Student: The target is a zinc finger CHC2-type domain-containing protein from Burkholderiales: MGFERSHLPDPLAYFESQGLIPTGRGKWRTAACTFHGGSDSMRINLDTGGYVCMAGCGASGGDVLAYHMDAHGLEFVEAAKDLGAWVEDGKPNPQHKPTPISARAALQVLTEESNLVAITAAGLADGKALTKDDRLRLLVAANRIARVSEVFA

The starting binder is: SLIDEVERLEPSMSLSELKEGAVRLARLMPSEESLSRYMGAISVEDFEELMADASEEEARNVVRMLIRFLKIYRAWKASQ

Here is the predicted structure of the unmutated complex.
């Protein structure tokens, strides 16, 4: 029982299931960055599932598991199970398509981002100023909430 | 340190210097599995291919991002 990397979904299929439309040629493809809302700043590696936002928003990782953890607010075992890469009793997992963001993961994202907004608003009410980094983080929060809403719209 | 040197010079680096700096910084990225969520899990060879087509703005953004992460990681390691 445990993580089996060979059971991770194919990167192209996975990223398409997440609503990305990879374009270009070769190993590194161009897609929208779901983390800050950039229309063409994400680079995704179709061999490994690695990703980097070339706008420098901080989104990066080495495989589809890392992406799934970040995009859905999941911990390692949860993301591995959701992707079908958590093998139990040595038996093969059933063949499953990676789900788009689950309702549970979406609610986790909404909860975390809403709490951030509430904390920031409380600080503003107390007279604290937004730093540039605070403002960027709020834009990320807004985009994550919008992304989740579009999946269930 | 390489991190501090690149940070100081980065505003004046040319595209080729930024690409080389990014690759040098990427080699410093941690490879621990608990940190697999970070750019360190991207092989240096794949990262070189990524940077080959980067614009100057993209390369500068990536260098800045690598510096930010590596400084946080350095501070985290010092607190262990």
């Amino acid at each position: 029982m445990g993580f089996e990397r060979s059971h991770l979904p194919d990167p192209l299929a996975y990223f398409e299931s997440q609503g990305l439309i990879p374009t270009g040629r070769g190993k590194w493809r161009t897609a929208a960055c779901t983390f800050h809302g950039g229309s063409d700043s994400m680079r995704i590696n179709l061999d490994t599932g690695g990703y980097v936002c070339m706008a420098g928003c901080g989104a990066s990782g080495g495989d589809v598991l890392a992406y799934h953890m970040d995009a859905h607010g999941l911990e390692f075992v949860e993301a591995a199970k959701d992707l079908g890469a958590w093998v139990e009793d040595g038996k093969p997992n059933p063949q499953h398509k990676p789900t788009p963001i689950s309702a549970r993961a979406a609610l986790q994202v909404l909860t975390e981002e809403s709490n951030l907004v509430a904390i920031t608003a409380a600080g503003l009410a107390d007279g604290k100023a937004l730093t540039k980094d605070d403002r960027l983080r709020l834009l990320v929060a807004a985009n994550r909430i919008a992304r989740v809403s579009e999946v269930f719209a | 340190s390489l991190i501090d040197e690149v940070e100081r010079l980065e505003p004046s680096m040319s595209l080729s210097e930024l690409k080389e700096g990014a690759v040098r910084l990427a080699r410093l990225m941690p490879s621990e599995e608990s940190l697999s969520r970070y750019m360190g899990a991207i092989s240096v060879e794949d990262f070189e291919e990524l940077m080959a087509d980067a614009s100057e703005e993209e390369a500068r953004n990536v260098v800045r991002m690598l510096i930010r992460f590596l400084k946080i990681y350095r501070a985290w390691k010092a607190s262990q």

Tutor: All structures and outcomes here are computed predictions, not experimental measurements.

Student: Does M39A+A41E+E49R help or hurt the starting binder?

Tutor: It hurts predicted binding. Binder E49 forms a salt bridge with target K27, whereas the positively charged R49 finds no steady partner. The binder shifts, A39 meets target L65, and E41, like the alanine, only grazes target G62. Losing the bridge may matter, but the mutations aren't separated.

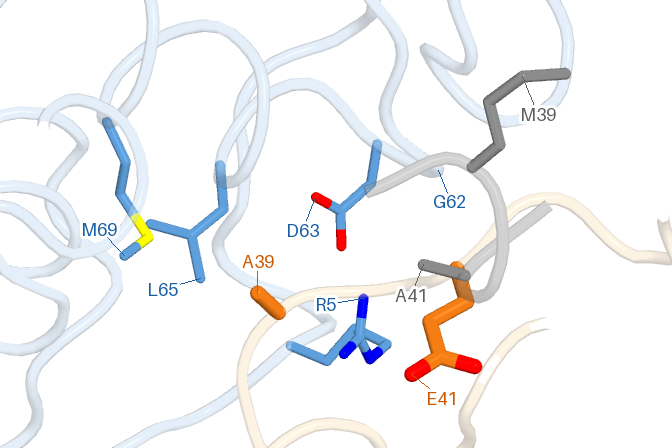
M39A and A41E near target G62 and L65, with old side chains gray, new ones orange and target residues blue. Here and below, any dashes link polar atoms that lie close in one sampled model; a bond that most other predictions lack is treated as absent in the text.

Student: Would V62L be preferred over the parent, still the starting design?

Tutor: No, neither is predicted to bind better. Both side chains, in binder helix 5, rest against target M54. The pose shifts, trading some contacts around target K27 and W28 for others.

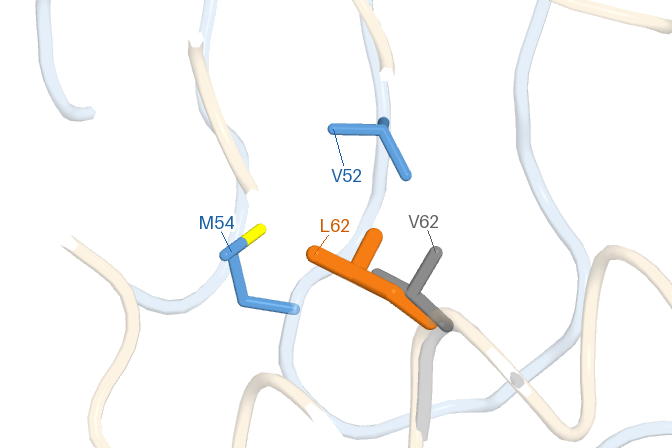
V62L beside target V52 and M54.

Student: After M39G+N61E+M65I, does binding go down?

Tutor: Yes, predicted binding falls sharply. In the parent, N61 hydrogen-bonds to the backbone of target M54, and M65 lies against target G58. Glutamate lacks asparagine's hydrogen-bond donor, and glycine can loosen helix 3, but the variant has no reliable placement to check these ideas against.

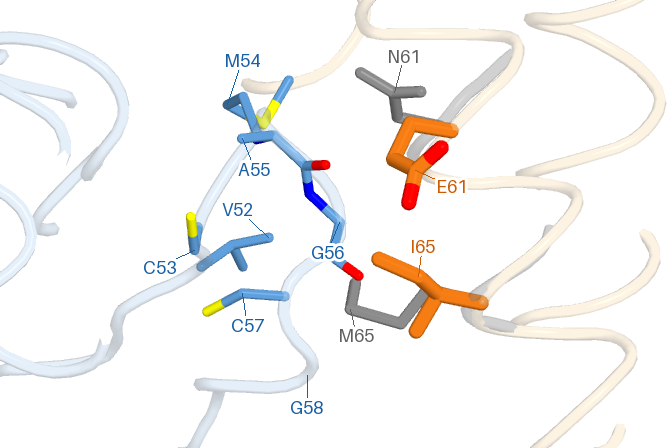
N61E and M65I along target V52 to G58.

Student: What's the likely effect of E49Q+L50F+M65Y?

Tutor: Likely a large loss in binding, with no dependable pose. Binder L50, in helix 4, nestles among target W28, R43, V52 and M54, where a rigid ring might not fit. Glutamine also removes the charge that pairs with target K27.

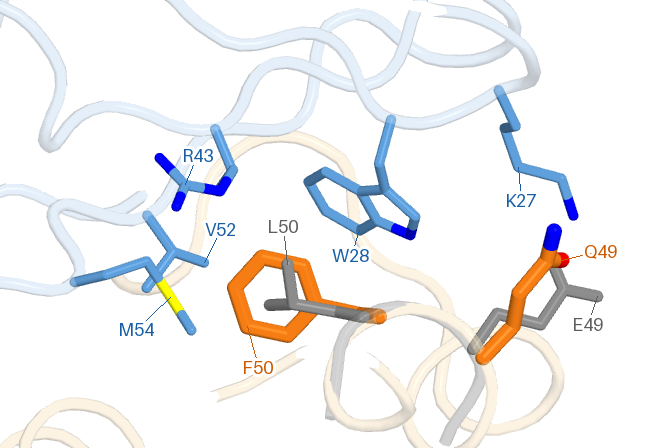
E49Q and L50F with target K27, W28, R43, V52 and M54.

Student: Would V62M outcompete the parent?

Tutor: Yes, the prediction suggests so. Methionine keeps the contact with target M54 and adds V52. Its long, flexible chain may reach across this hydrophobic patch better than branched valine or leucine. The binder also shifts, losing the bridge from its D46 to target K27 and gaining bridges to target R5 and D63. This becomes the parent.

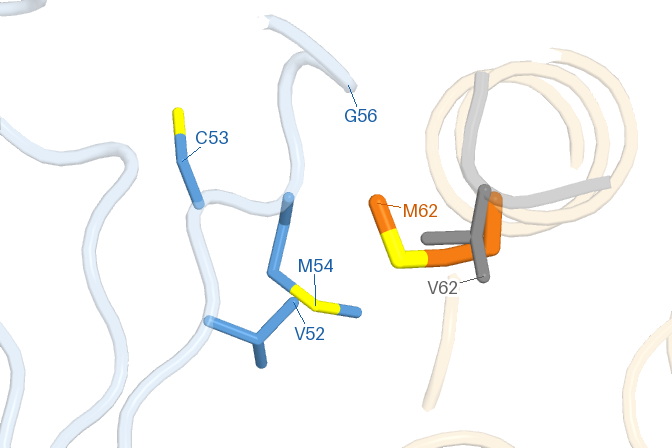
V62M beside target V52, C53, M54 and G56.

Student: Does Y38N+M65P+S79Q help or hurt?

Tutor: It hurts predicted binding badly, leaving the placement uncertain. In the parent, Y38 leans on target R144, M65 covers target G56 and G58, and S79 has no steady contact. Proline inside helix 5 is a plausible culprit, since it breaks helical hydrogen bonding.

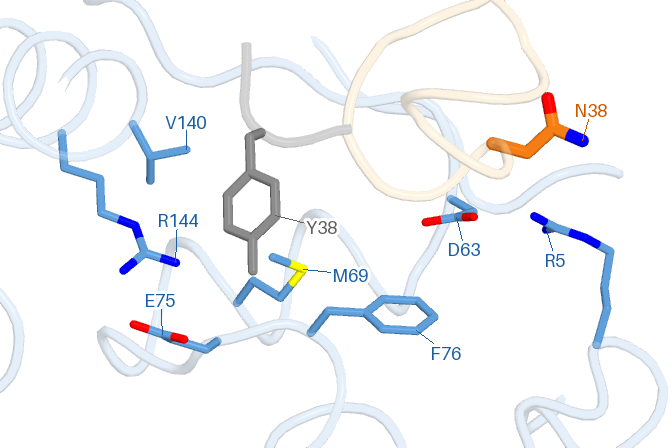
Y38N with surrounding target residues, including R5, F76 and R144.

Student: Would A41E+N61Q+M62F be preferred over the parent?

Tutor: No, the parent is predicted to bind far better, and the variant finds no convincing pose. Binder N61 hydrogen-bonds to the backbone of target M54 and A55, and glutamine may be too long for that. Phenylalanine could also crowd the space M62 fills, or glutamate disturb the binder loop beside target G62.

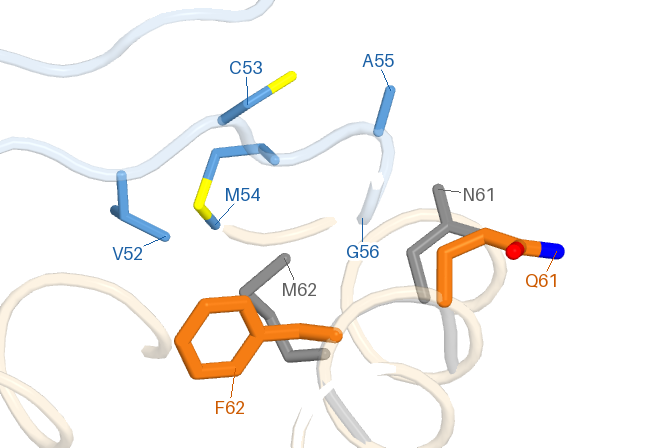
N61Q and M62F along target V52 to G56.

Student: After W76V, does binding go down?

Tutor: Yes, in the prediction it does. Binder W76 has no steady target contact, while valine touches target R135. The pose shifts and binder R37 loses its bridge to target D63, so the cost may be indirect.

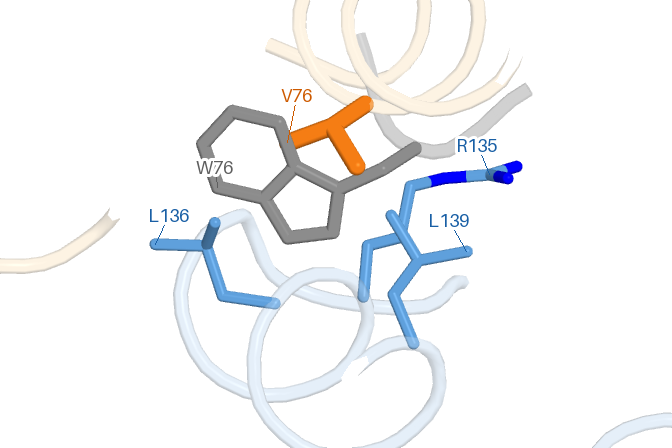
W76V near target R135, L136 and L139.

Student: What's the likely effect of E58L?

Tutor: Likely a large loss in binding. Binder E58, in helix 5, pairs with target R43 while lying against M54. Leucine cannot supply the negative charge, and this mutation alone leaves no reliable pose.

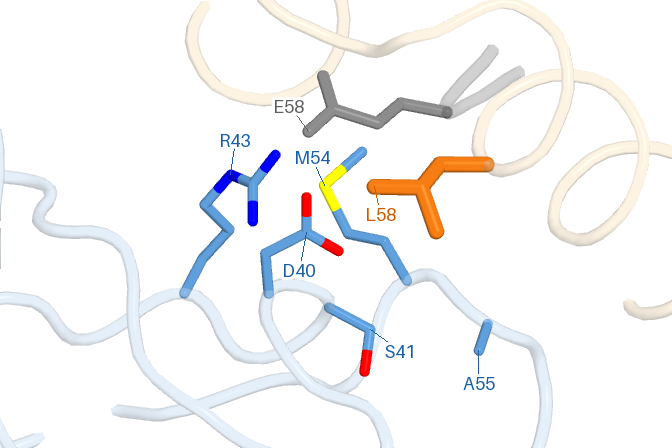
E58L near target R43, M54 and A55.

Student: Would L50F+W76F+Q80E outcompete the parent?

Tutor: No, it is expected to lose by a wide margin and has no clear placement. Of the three original residues, only L50 steadily touches the target, at W28, R43 and V52. That points toward crowding by F50 without proving it.

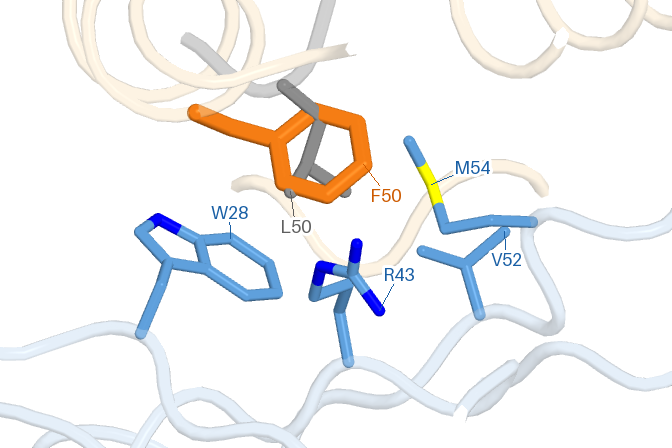
L50F among target W28, R43, V52 and M54.

Student: Does I42S+D53E+I67V help or hurt?

Tutor: It helps predicted binding. In the binder loop, I42 rests on target V52, whereas the small, polar S42 just brushes T48. Positions 53 and 67 make no steady contact before or after. The binder resettles, giving up the bridges to target R5 and D63, while its R37 and Y38 form backbone hydrogen bonds with target S60 and its D46 regains target K27. No single mutation can be credited, and all three pass into the new parent.

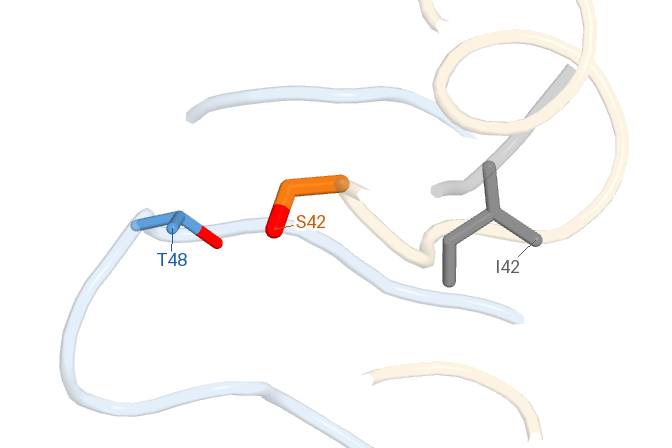
I42S beside target T48.

Student: Would D46G be preferred over that parent?

Tutor: No, the parent has the better predicted binding. Binder D46, in helix 4, bridges to target K27, hydrogen-bonds to W28 and N45, and lies against W28. Glycine keeps only the backbone bond to W28, so the side chain's contacts appear to count.

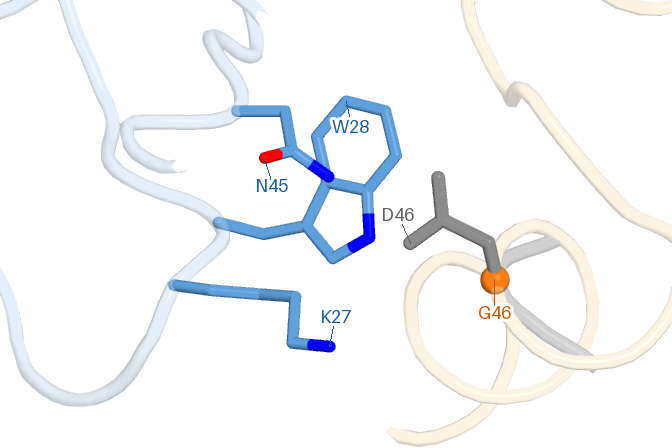
D46G with target K27, W28 and N45.

Student: After R37K+D46Q+L50F, does binding go down?

Tutor: Yes, steeply in the prediction, with no trustworthy pose. Lysine could in principle keep the backbone bond with target S60. Likelier causes are the lost charge opposite target K27 and the added bulk beside W28.

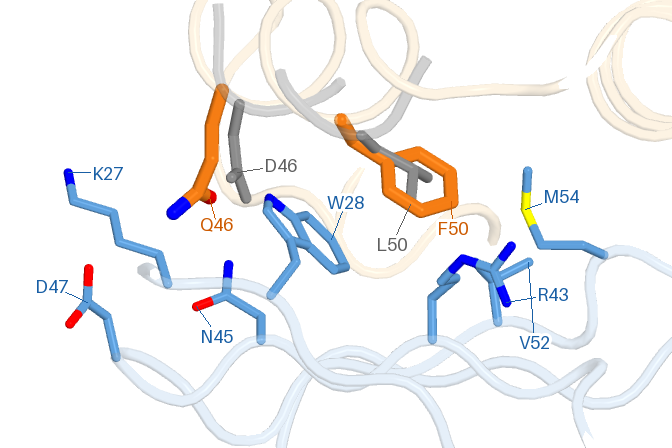
D46Q and L50F near target K27, W28, R43 and N45.

Student: What's the likely effect of W76Y?

Tutor: Likely no real change in binding, though the pose shifts. Neither ring steadily touches the target. Given the valine result, a large aromatic residue may support the binder's own structure here, but the contacts don't settle it.

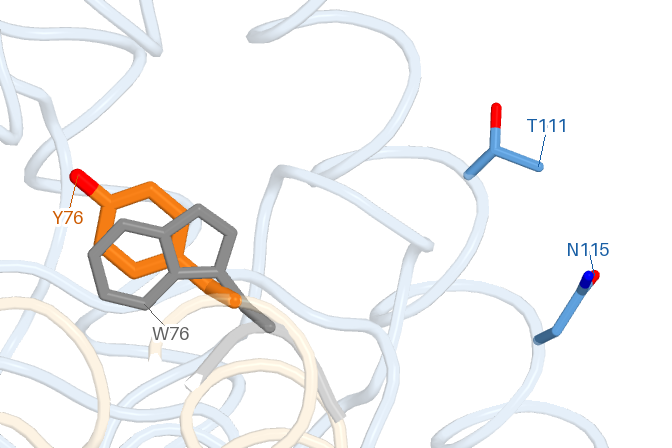
W76Y with target T111 and N115.

Student: Would E58V outcompete the parent?

Tutor: No, it is predicted to lose heavily. Valine still touches target M54, but the bridge to R43 is gone, and binder N61 slips off target A55. As with leucine, hydrophobic contact seems no substitute for the charge pair.

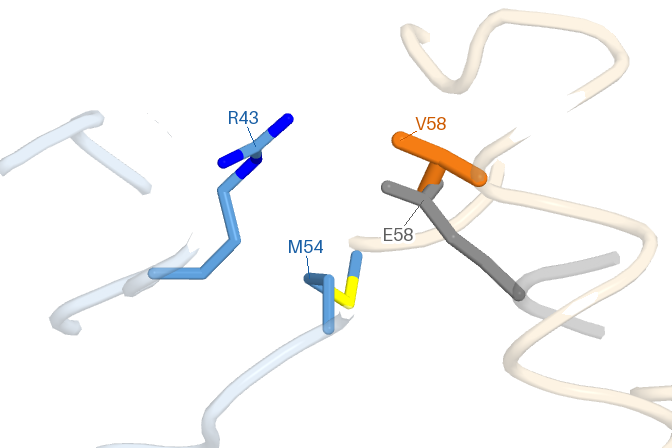
E58V with target R43 and M54.

Student: Does Y38H+S42R+L50T help or hurt?

Tutor: It hurts predicted binding. H38 keeps the backbone bond with target S60. R42 touches target T48 but brings positive charge close to target R5, and the smaller T50 retains target W28 while losing R43 and M54. Either repulsion or poorer packing could be responsible.

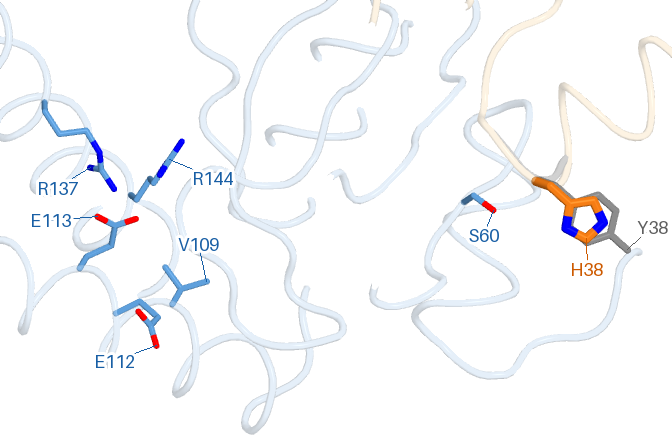
Y38H with nearby target residues, including S60, R137 and R144.

Student: Which design comes out best overall?

Tutor: The one carrying V62M and I42S+D53E+I67V. It has a confidently modelled interface and is predicted to bind far better than the start.

Its sequence is: SLIDEVERLEPSMSLSELKEGAVRLARLMPSEESLSRYMGASSVEDFEELMAEASEEEARNMVRMLVRFLKIYRAWKASQ

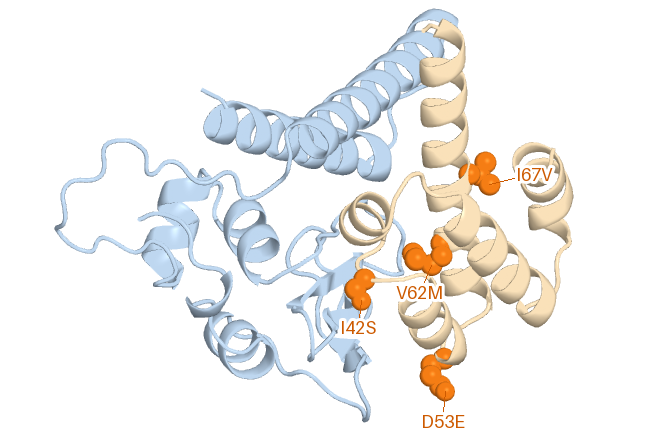
The final complex, with the target pale blue, the binder pale orange and side chains that differ from the start as orange spheres.

Student: So what does this target want from a binder?

Tutor: The predictions favor acidic residues opposite its basic ones, most clearly binder E58 against target R43 and binder D46 against target K27, W28 and N45. Between those anchors they favor flexible hydrophobic packing, with binder M62 across target V52 and M54.

They also favor keeping binder L50 against target W28, R43 and M54, E49 by target K27, N61 on the backbone of target M54 and A55, and M65 over target G56, although these positions change only in combinations. Binder residues 37 and 38 add backbone bonds with target S60, and position 76 does better with tryptophan or tyrosine than with valine.

The clearest things to avoid are a hydrophobic residue at binder position 58 and glycine at 46. On less direct evidence, the predictions also disfavor phenylalanine at 50, proline at 65 and arginine at 42 or 49.